Editing a minibinder against RNA polymerase subunit H

The target is DNA-directed RNA polymerase subunit H from the DPANN group of archaea, or possibly one domain of it: MRGDMVEKKIDILKHVLVPKHQILSEKEKLQVLEEYNISPIQLPVIKSKDPIVKAMDAKIGDIIMILRKGPSGEYKYYRRVAD

The starting design is a minibinder of 91 residues: RKEELIEQALEYVEEQYNNVIENPFFGRNEIQLADAIIDSLLVFLLAEGVSDRVAEAIYEEYEERVEEEDPENALEVLKEIIRKVLEEYLQ

Structure prediction before any mutation:
């Protein structure tokens, strides 16, 4: 029976199947928004209670970059921490 | 409990789909939409204490299906994978 979750914050982020997650600095956030000509509201939401947000200690308003590696190469996508 | 975990995972992917589908940044690339959801699902399951073996099984099933399925049905494909793998491996 699994009643409670075992906390593995650092191991979760290092798992081979989990792509790299990084909180953008304010400078990086502005650069990404300008590069793609978007506003923050256009980024997909990740809830502040999400396990990855808790593991990263990210806050509402942060933008998380995910670096995904695939067979044809690498690409980045972004999510905005919100409620 | 296995049935509760399955229900939680199904609710989680539906929530992630709804959060991602309204994002014009992905445009019409349904493969990248599904990729974003599977990434979040794996973290969710690992945080719930699912073993590496089960997480790998879900990812392997995803990779097989994303090449064979219509990307427009990404949410339903992910739900089918969750039910299949969790019912099989958690018993």
């Amino acid at each position: 029976m699994r009643g409670d979750m075992v906390e593995k914050k650092i191991d979760i982020l290092k798992h081979v199947l989990v792509p790299k997650h990084q909180i953008l600095s304010e400078k990086e956030k502005l650069q990404v928004l300008e590069e793609y000509n978007i506003s923050p509201i256009q980024l997909p939401v990740i809830k502040s209670k999400d396990p990855i947000v808790k593991a990263m200690d990210a806050k509402i308003g942060d933008i998380i970059m995910i670096l995904r590696k695939g067979p044809s190469g690498e690409y980045k996508y972004y999510r905005r921490v919100a409620d | 409990r296995k049935e509760e975990l399955i229900e939680q995972a199904l609710e989680y992917v539906e929530e992630q789909y709804n959060n991602v589908i309204e994002n014009p940044f992905f445009g019409r690339n349904e493969i990248q939409l599904a990729d974003a959801i599977i990434d979040s699902l794996l973290v969710f399951l690992l945080a719930e204490g699912v073993s590496d073996r089960v997480a790998e099984a879900i990812y392997e099933e995803y990779e097989e299906r994303v090449e064979e399925e219509d990307p427009e049905n990404a949410l339903e494909v992910l739900k089918e994978i969750i039910r299949k793998v969790l019912e099989e491996y958690l018993q």

The site combines nonpolar patches, around target residues I12, L17, V18, P44 and V45, with polar groups on target D50, R68, Y75, Y77 and R79. The binder meets it with three helices and the loop joining the first two. All structures and binding outcomes here are computed, and none has been checked by experiment. Each variant edits the binder, starting from the best design so far, and is compared with that design.

What do Q16K, A47H and D52E do together? Binder Q16 hydrogen-bonds to target R79, A47 rests against target P51, and D52 hydrogen-bonds to target H15. Predicted affinity falls sharply. The variant cannot be placed reliably on the target, so there are no new contacts to read. A lysine facing an arginine could cause repulsion, but any of the edits may be responsible.

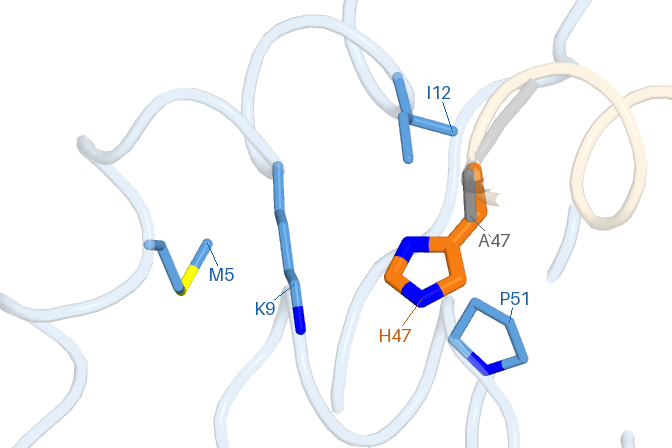
A47H near target I12 and P51, with the old side chain in gray, the new one in orange and target residues in blue. Only one of the repeated predictions is pictured each time, with dashes for its possible hydrogen bonds; only those that persist from model to model count as bonds in the text.

How about N23A, F25L and D35E? In the binder's loop, N23 hydrogen-bonds to the backbone of target Q42 and touches L43 and P44, while F25 lies against target Y36 and I38. On helix 2, D35 forms a salt bridge with target R68 and a hydrogen bond with target Y75. Predicted affinity falls, and the binder shifts. A23 loses the hydrogen bond, L25 only grazes target P44, and E35 keeps its partners. Both the looser loop and the longer acid could contribute.

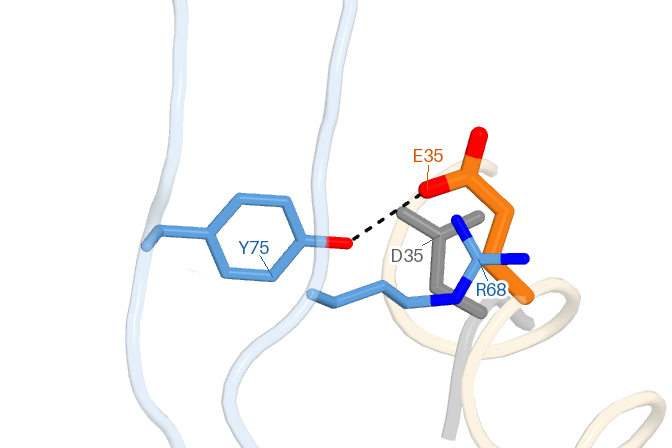
D35E beside target R68 and Y75.

What happens with F26P, E56F and Y59H? Loop residue F26 sits against target Y77, while E56 and Y59 on helix 3 both touch target L17. Predicted affinity rises, making this the best design so far. P26 brushes target Y36 and I38, H59 stays on target L17, and F56 covers target V16 as well as L17. A phenyl ring plausibly suits that greasy patch better than an acid, and proline may stiffen the loop, though their effects cannot be separated.

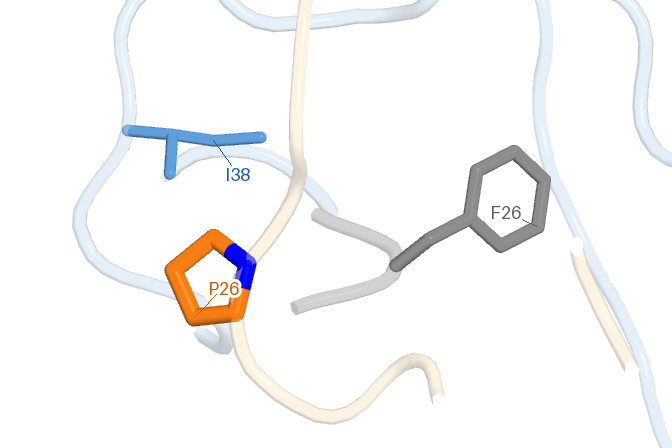
F26P near target I38, with the old binder laid onto the new pose.

What does D35E do alone? Binder D35 now nestles against both its polar partners, target R68 and Y75. The result is a fall in predicted affinity. E35 retains the salt bridge and hydrogen bond but loses the close fit against Y75. The charge is the same, so the extra methylene probably makes the side chain too long to sit comfortably.

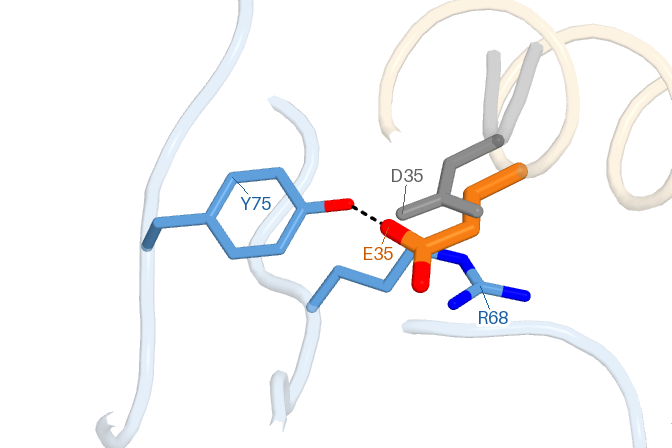
D35E with target residues R68 and Y75.

And S40A, which removes a helix 2 hydroxyl that hydrogen-bonds to target R79? Predicted affinity holds about level, and S40 stays. Alanine makes only faint contact with the arginine. The hydrogen bond seems to add little, as can happen when water is an equally good partner.

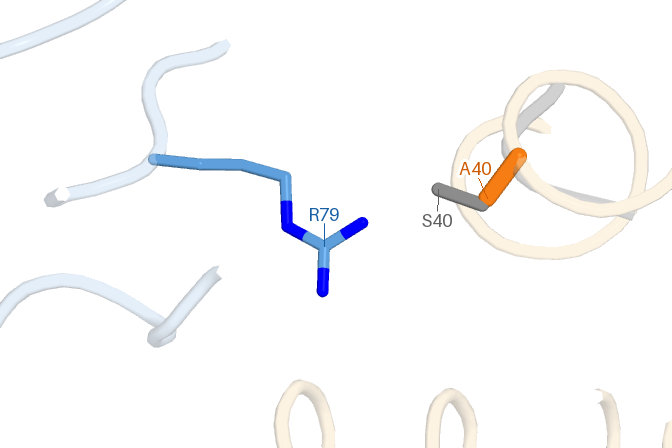
S40A next to target R79.

How do N19L, N23G and D35E combine? N19 on helix 1 touches target V45, N23 lies along target Q42, L43 and P44, and D35 engages target R68 and Y75. There is little change in predicted affinity, and the edits are not kept. L19 reaches target K47 as well as V45, G23 gives up most of its contact, and E35 again fits less closely against target Y75. Since D35E alone is unfavorable, one or both of the other edits probably compensate.

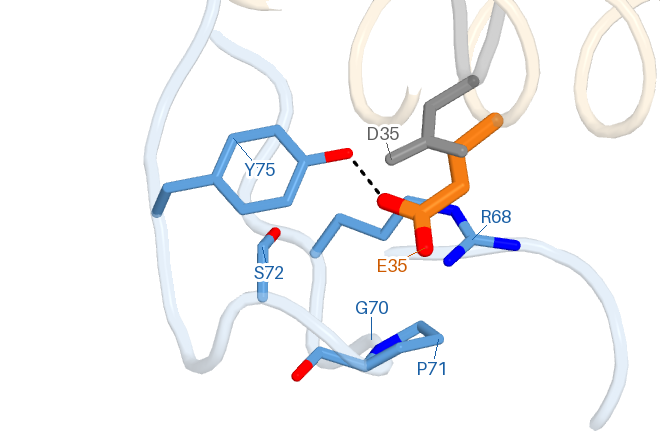
D35E among target R68, P71, S72 and Y75.

What comes of D35R, L46F and A55G? Binder D35 pairs with target R68, L46 on helix 2 leans on target H15, and A55 on helix 3 skims target L17. Predicted affinity falls steeply, and no trustworthy bound arrangement emerges. Putting a positive charge opposite target R68 is a likely cause, although the bulkier F46 or a helix-loosening glycine could also matter.

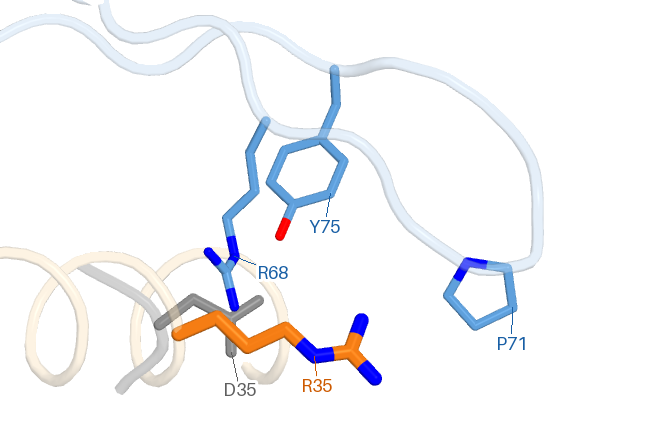
D35R near target R68, P71 and Y75.

What if D35L replaces the acid facing target R68 and Y75 with a nonpolar side chain of similar shape? Predicted affinity falls. Leucine still lies against both residues but can form neither the salt bridge nor the hydrogen bond. Filling the space is apparently not enough.

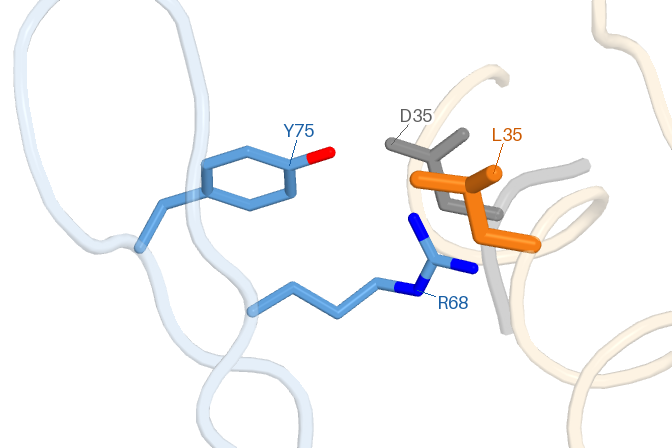
D35L alongside target R68 and Y75.

How does a variant with N23V, D39E and F56M fare? N23 touches target Q42 through P44, and F56 covers target V16 and L17. D39 on helix 2 rests on target P19, forms a salt bridge with target R68 and hydrogen-bonds to target Y77. The fall in predicted affinity is large. E39 keeps the salt bridge but loses the hydrogen bond, and V23 and M56 make only glancing contacts. The cost may come from loosening several parts of the interface at once.

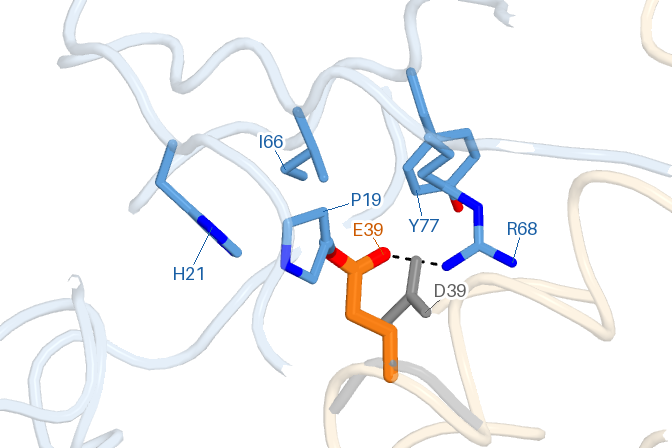
D39E with target P19, R68 and Y77.

What about D35M, a flexible, uncharged replacement for the aspartate that bonds to target R68 and Y75? Here too predicted affinity falls. M35 lies against R68, with no polar bonds and no hold on Y75. Taken with the glutamate and leucine variants, this suggests that the position needs both negative charge and short reach.

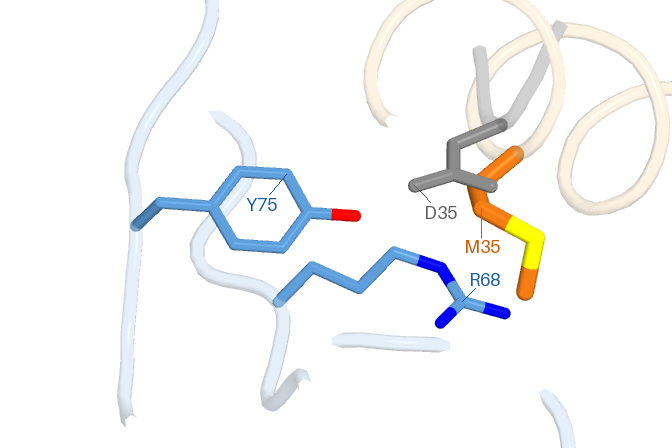
D35M beside target R68 and Y75.

Do Y12Q, L42Y and A47D change the picture? Y12 on helix 1 hydrogen-bonds to target D50, while L42 and A47 on helix 2 touch target L17 and P51 respectively. Predicted affinity is essentially unchanged, so the variant is set aside. Q12 has no lasting contact, Y42 stays on target L17, and D47 meets target I12 as well as P51. New hydrogen bonds, from binder N19 to the backbone of target V45 and from the backbone of binder A36 to target R79, may offset the lost one.

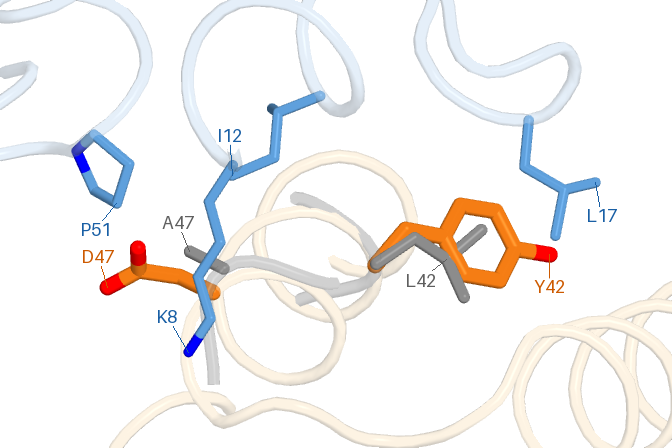
A47D and L42Y with target K8, I12, L17 and P51.

What does N19L do by itself, at the helix 1 asparagine that touches target V45? Predicted affinity rises, and the edit joins the best design so far. L19 lies against both target V45 and K47. Leucine probably suits the valine and the hydrocarbon stem of the lysine better than a polar amide does. That supports the idea that it masks the cost of D35E in the earlier combination.

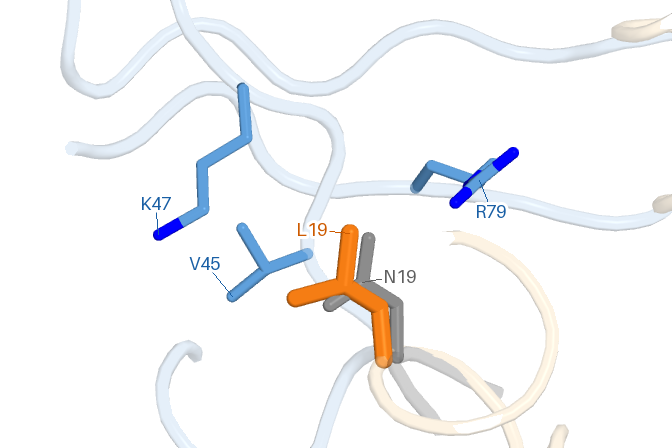
N19L near target V45, K47 and R79.

Where do F25L, D39V and F44V lead? F25 now sits on target P44 and Y77, D39 bonds to target R68 and Y77, and F44 on helix 2 grazes target P51. Predicted affinity falls a long way. L25 keeps its partners and adds target Y78, and V44 settles against target P51. V39 still touches target P19 and R68 but loses the salt bridge and hydrogen bond. That loss is the likeliest explanation, though it is not tested alone.

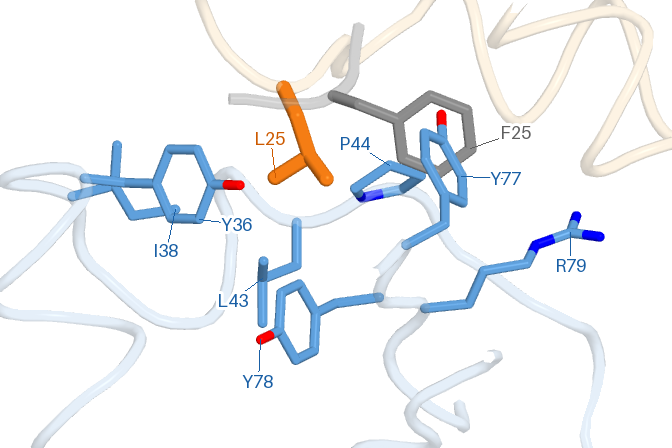
F25L amid target Y36, P44, Y77 and Y78.

What is the effect of N23S, at a loop residue currently resting on target Q42? Predicted affinity barely moves, and N23 is retained. S23 touches target P44 instead, while binder F25 trades target P44 and Y77 for Y36, I38 and L43. The loop appears to have alternative arrangements of similar worth.

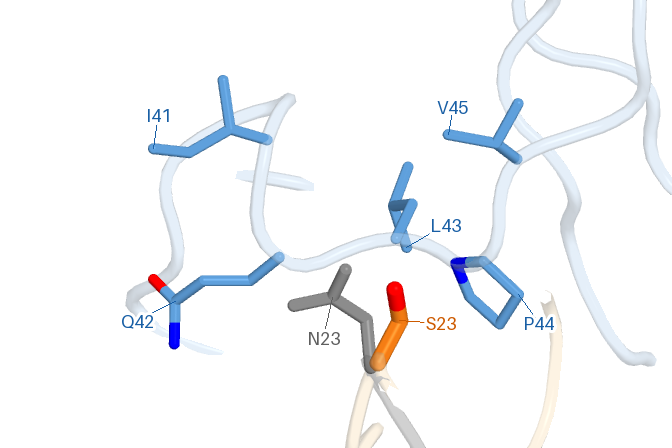
N23S along target residues I41 to V45.

How do G27E, I38L and S40D perform? Loop residue G27 is in light contact with target Y36, binder I38 on helix 2 skims target R68, and S40 hydrogen-bonds to target R79. Predicted affinity falls. D40 gains a salt bridge to that arginine, L38 remains peripheral, and E27 finds no stable partner. The contacts offer no clear explanation, though the loop rearranges, perhaps because it loses glycine's flexibility.

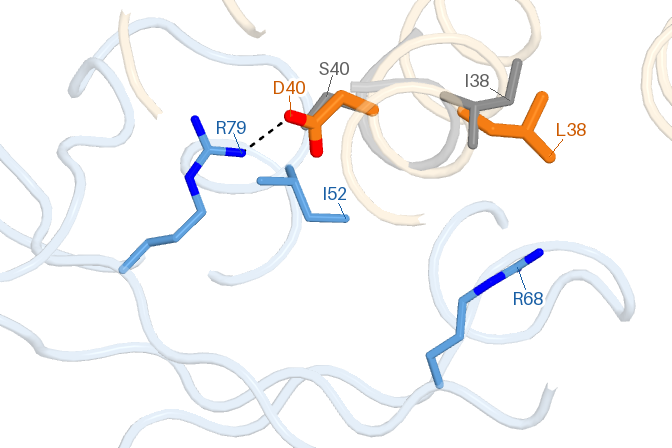
S40D and I38L with target I52, R68 and R79.

What follows from L19D, S40Q and G49Y? L19 lies on target V45 and K47, S40 bonds to target R79, and G49, in the loop after helix 2, has no persistent contact. Predicted affinity falls heavily. D19 scarcely reaches target V45, Q40 brushes several residues without keeping the hydrogen bond, and Y49 just meets target I10. Lost nonpolar contact at position 19 probably contributes, and the aspartate forms no salt bridge with target K47 in return.

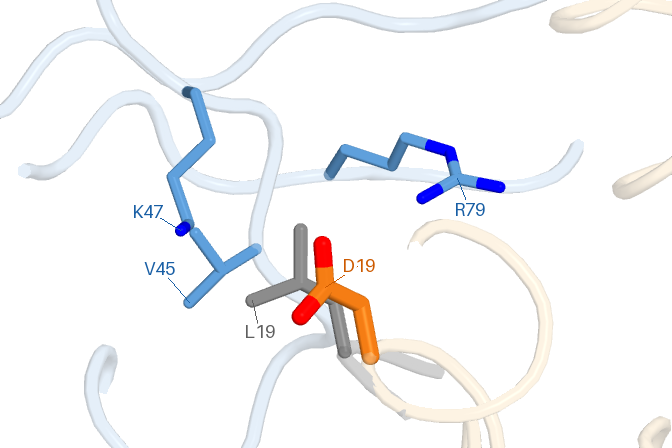
L19D near target V45, K47 and R79.

What about the reversal L19N, together with R28H and A36L? L19 covers target V45 and K47, loop residue R28 grazes target Y75, and A36 on helix 2 touches target Y77. This variant's predicted affinity falls. H28 meets target Y77 and L36 spans target Y77 and R79, but N19 makes only weak contacts. Giving up the leucine, which helps on its own, could account for the result.

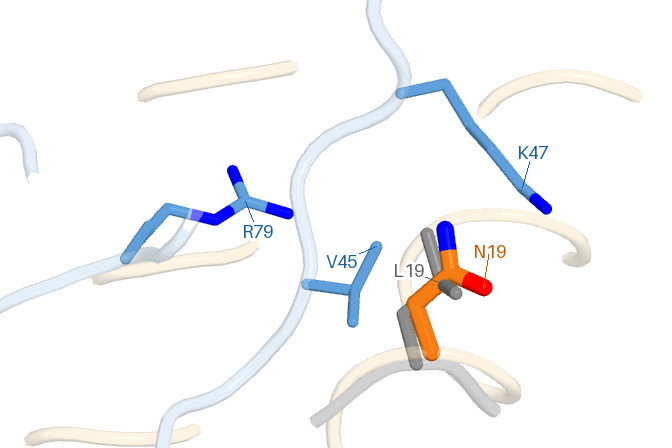
L19N beside target V45, K47 and R79.

How does the design respond to Y12L, L42M and A55P? Y12 lies against target D50 and hydrogen-bonds to it, while L42 and A55 lightly touch target L17. Predicted affinity falls sharply. L12 loses steady contact, though M42 and P55 both sit more closely on target L17. The missing tyrosine may matter, but the variant containing Y12Q tolerates its loss. That casts suspicion on proline, which lacks a backbone NH and could distort helix 3.

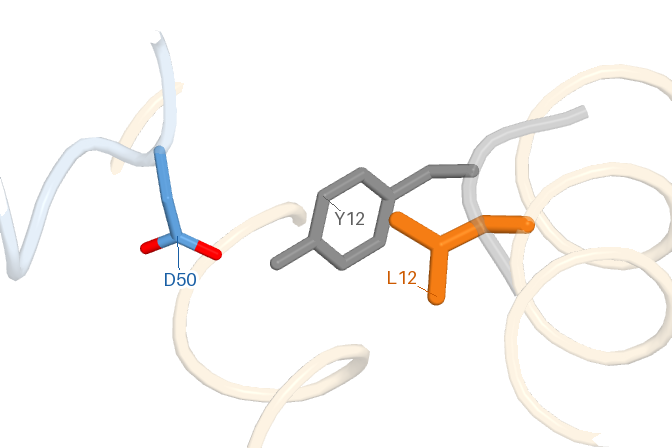
Y12L next to target D50.

What do V20I, L42I and V43I bring? V20 on helix 1 just reaches target P44 and R79, L42 skims target L17, and V43 on helix 2 sits among target I12, V18, P51 and I52. Predicted affinity rises, and the edits are kept. I20 now rests firmly on target P44 and R79, I42 remains marginal, and I43 holds target I12, V18 and I52, while binder A47 regains contact with target P51. Slightly larger side chains at 20 and 43 may fill the space better, but no single edit can be credited.

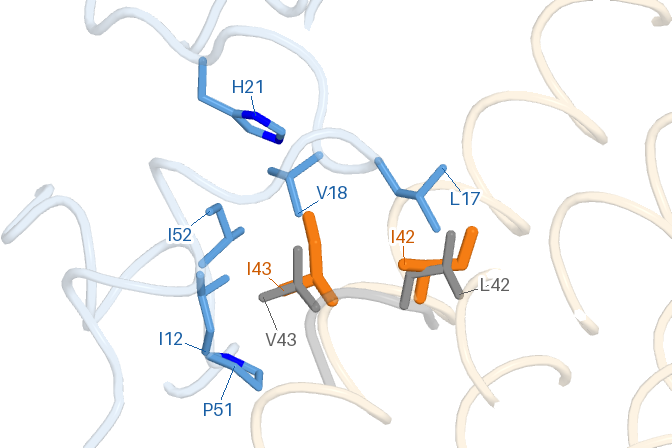
V43I and L42I with target I12, L17, V18 and I52.

That variant is the best design overall, with predicted affinity far above that of the start. It carries N19L, V20I, F26P, L42I, V43I, E56F and Y59H, and its modelled interface is a confident one.

Its sequence is: RKEELIEQALEYVEEQYNLIIENPFPGRNEIQLADAIIDSLIIFLLAEGVSDRVAFAIHEEYEERVEEEDPENALEVLKEIIRKVLEEYLQ

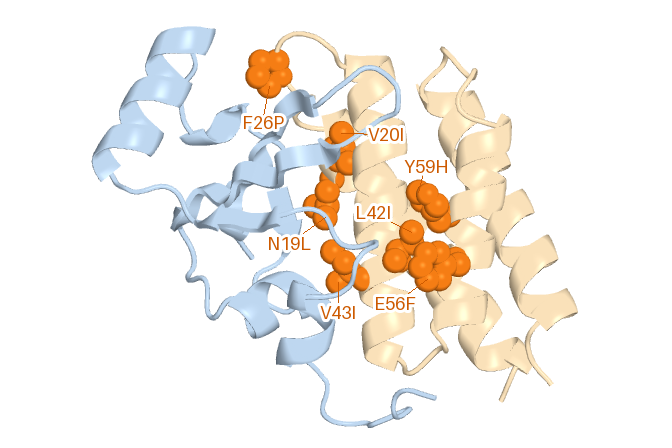
The whole final complex, with the target in pale blue, the binder in pale orange and side chains that differ from the start as orange spheres.

Against this target, the predictions favor short acids on binder helix 2, where D35 and D39 share target R68 and hydrogen-bond to target Y75 and Y77 respectively. The case is strongest at position 35, where glutamate, leucine and methionine each do worse alone. Replacements at 39 fare badly too, but always alongside other edits.

Around that polar center, the predictions favor nonpolar side chains. The clearest is leucine at binder position 19, against target V45 and K47. Grouped edits also support isoleucine at 20 by target P44, isoleucine at 43 among target I12, V18 and I52, phenylalanine at 56 over target V16 and L17, and proline at 26 in the loop. Binder positions 23 and 40 are more forgiving, accepting serine and alanine respectively.

The predictions argue against lengthening or neutralizing the two aspartates, and against asparagine or aspartate at 19. More tentatively, they disfavor positive charges facing the target's arginines, and glycine or proline at position 55 in the binder's third helix.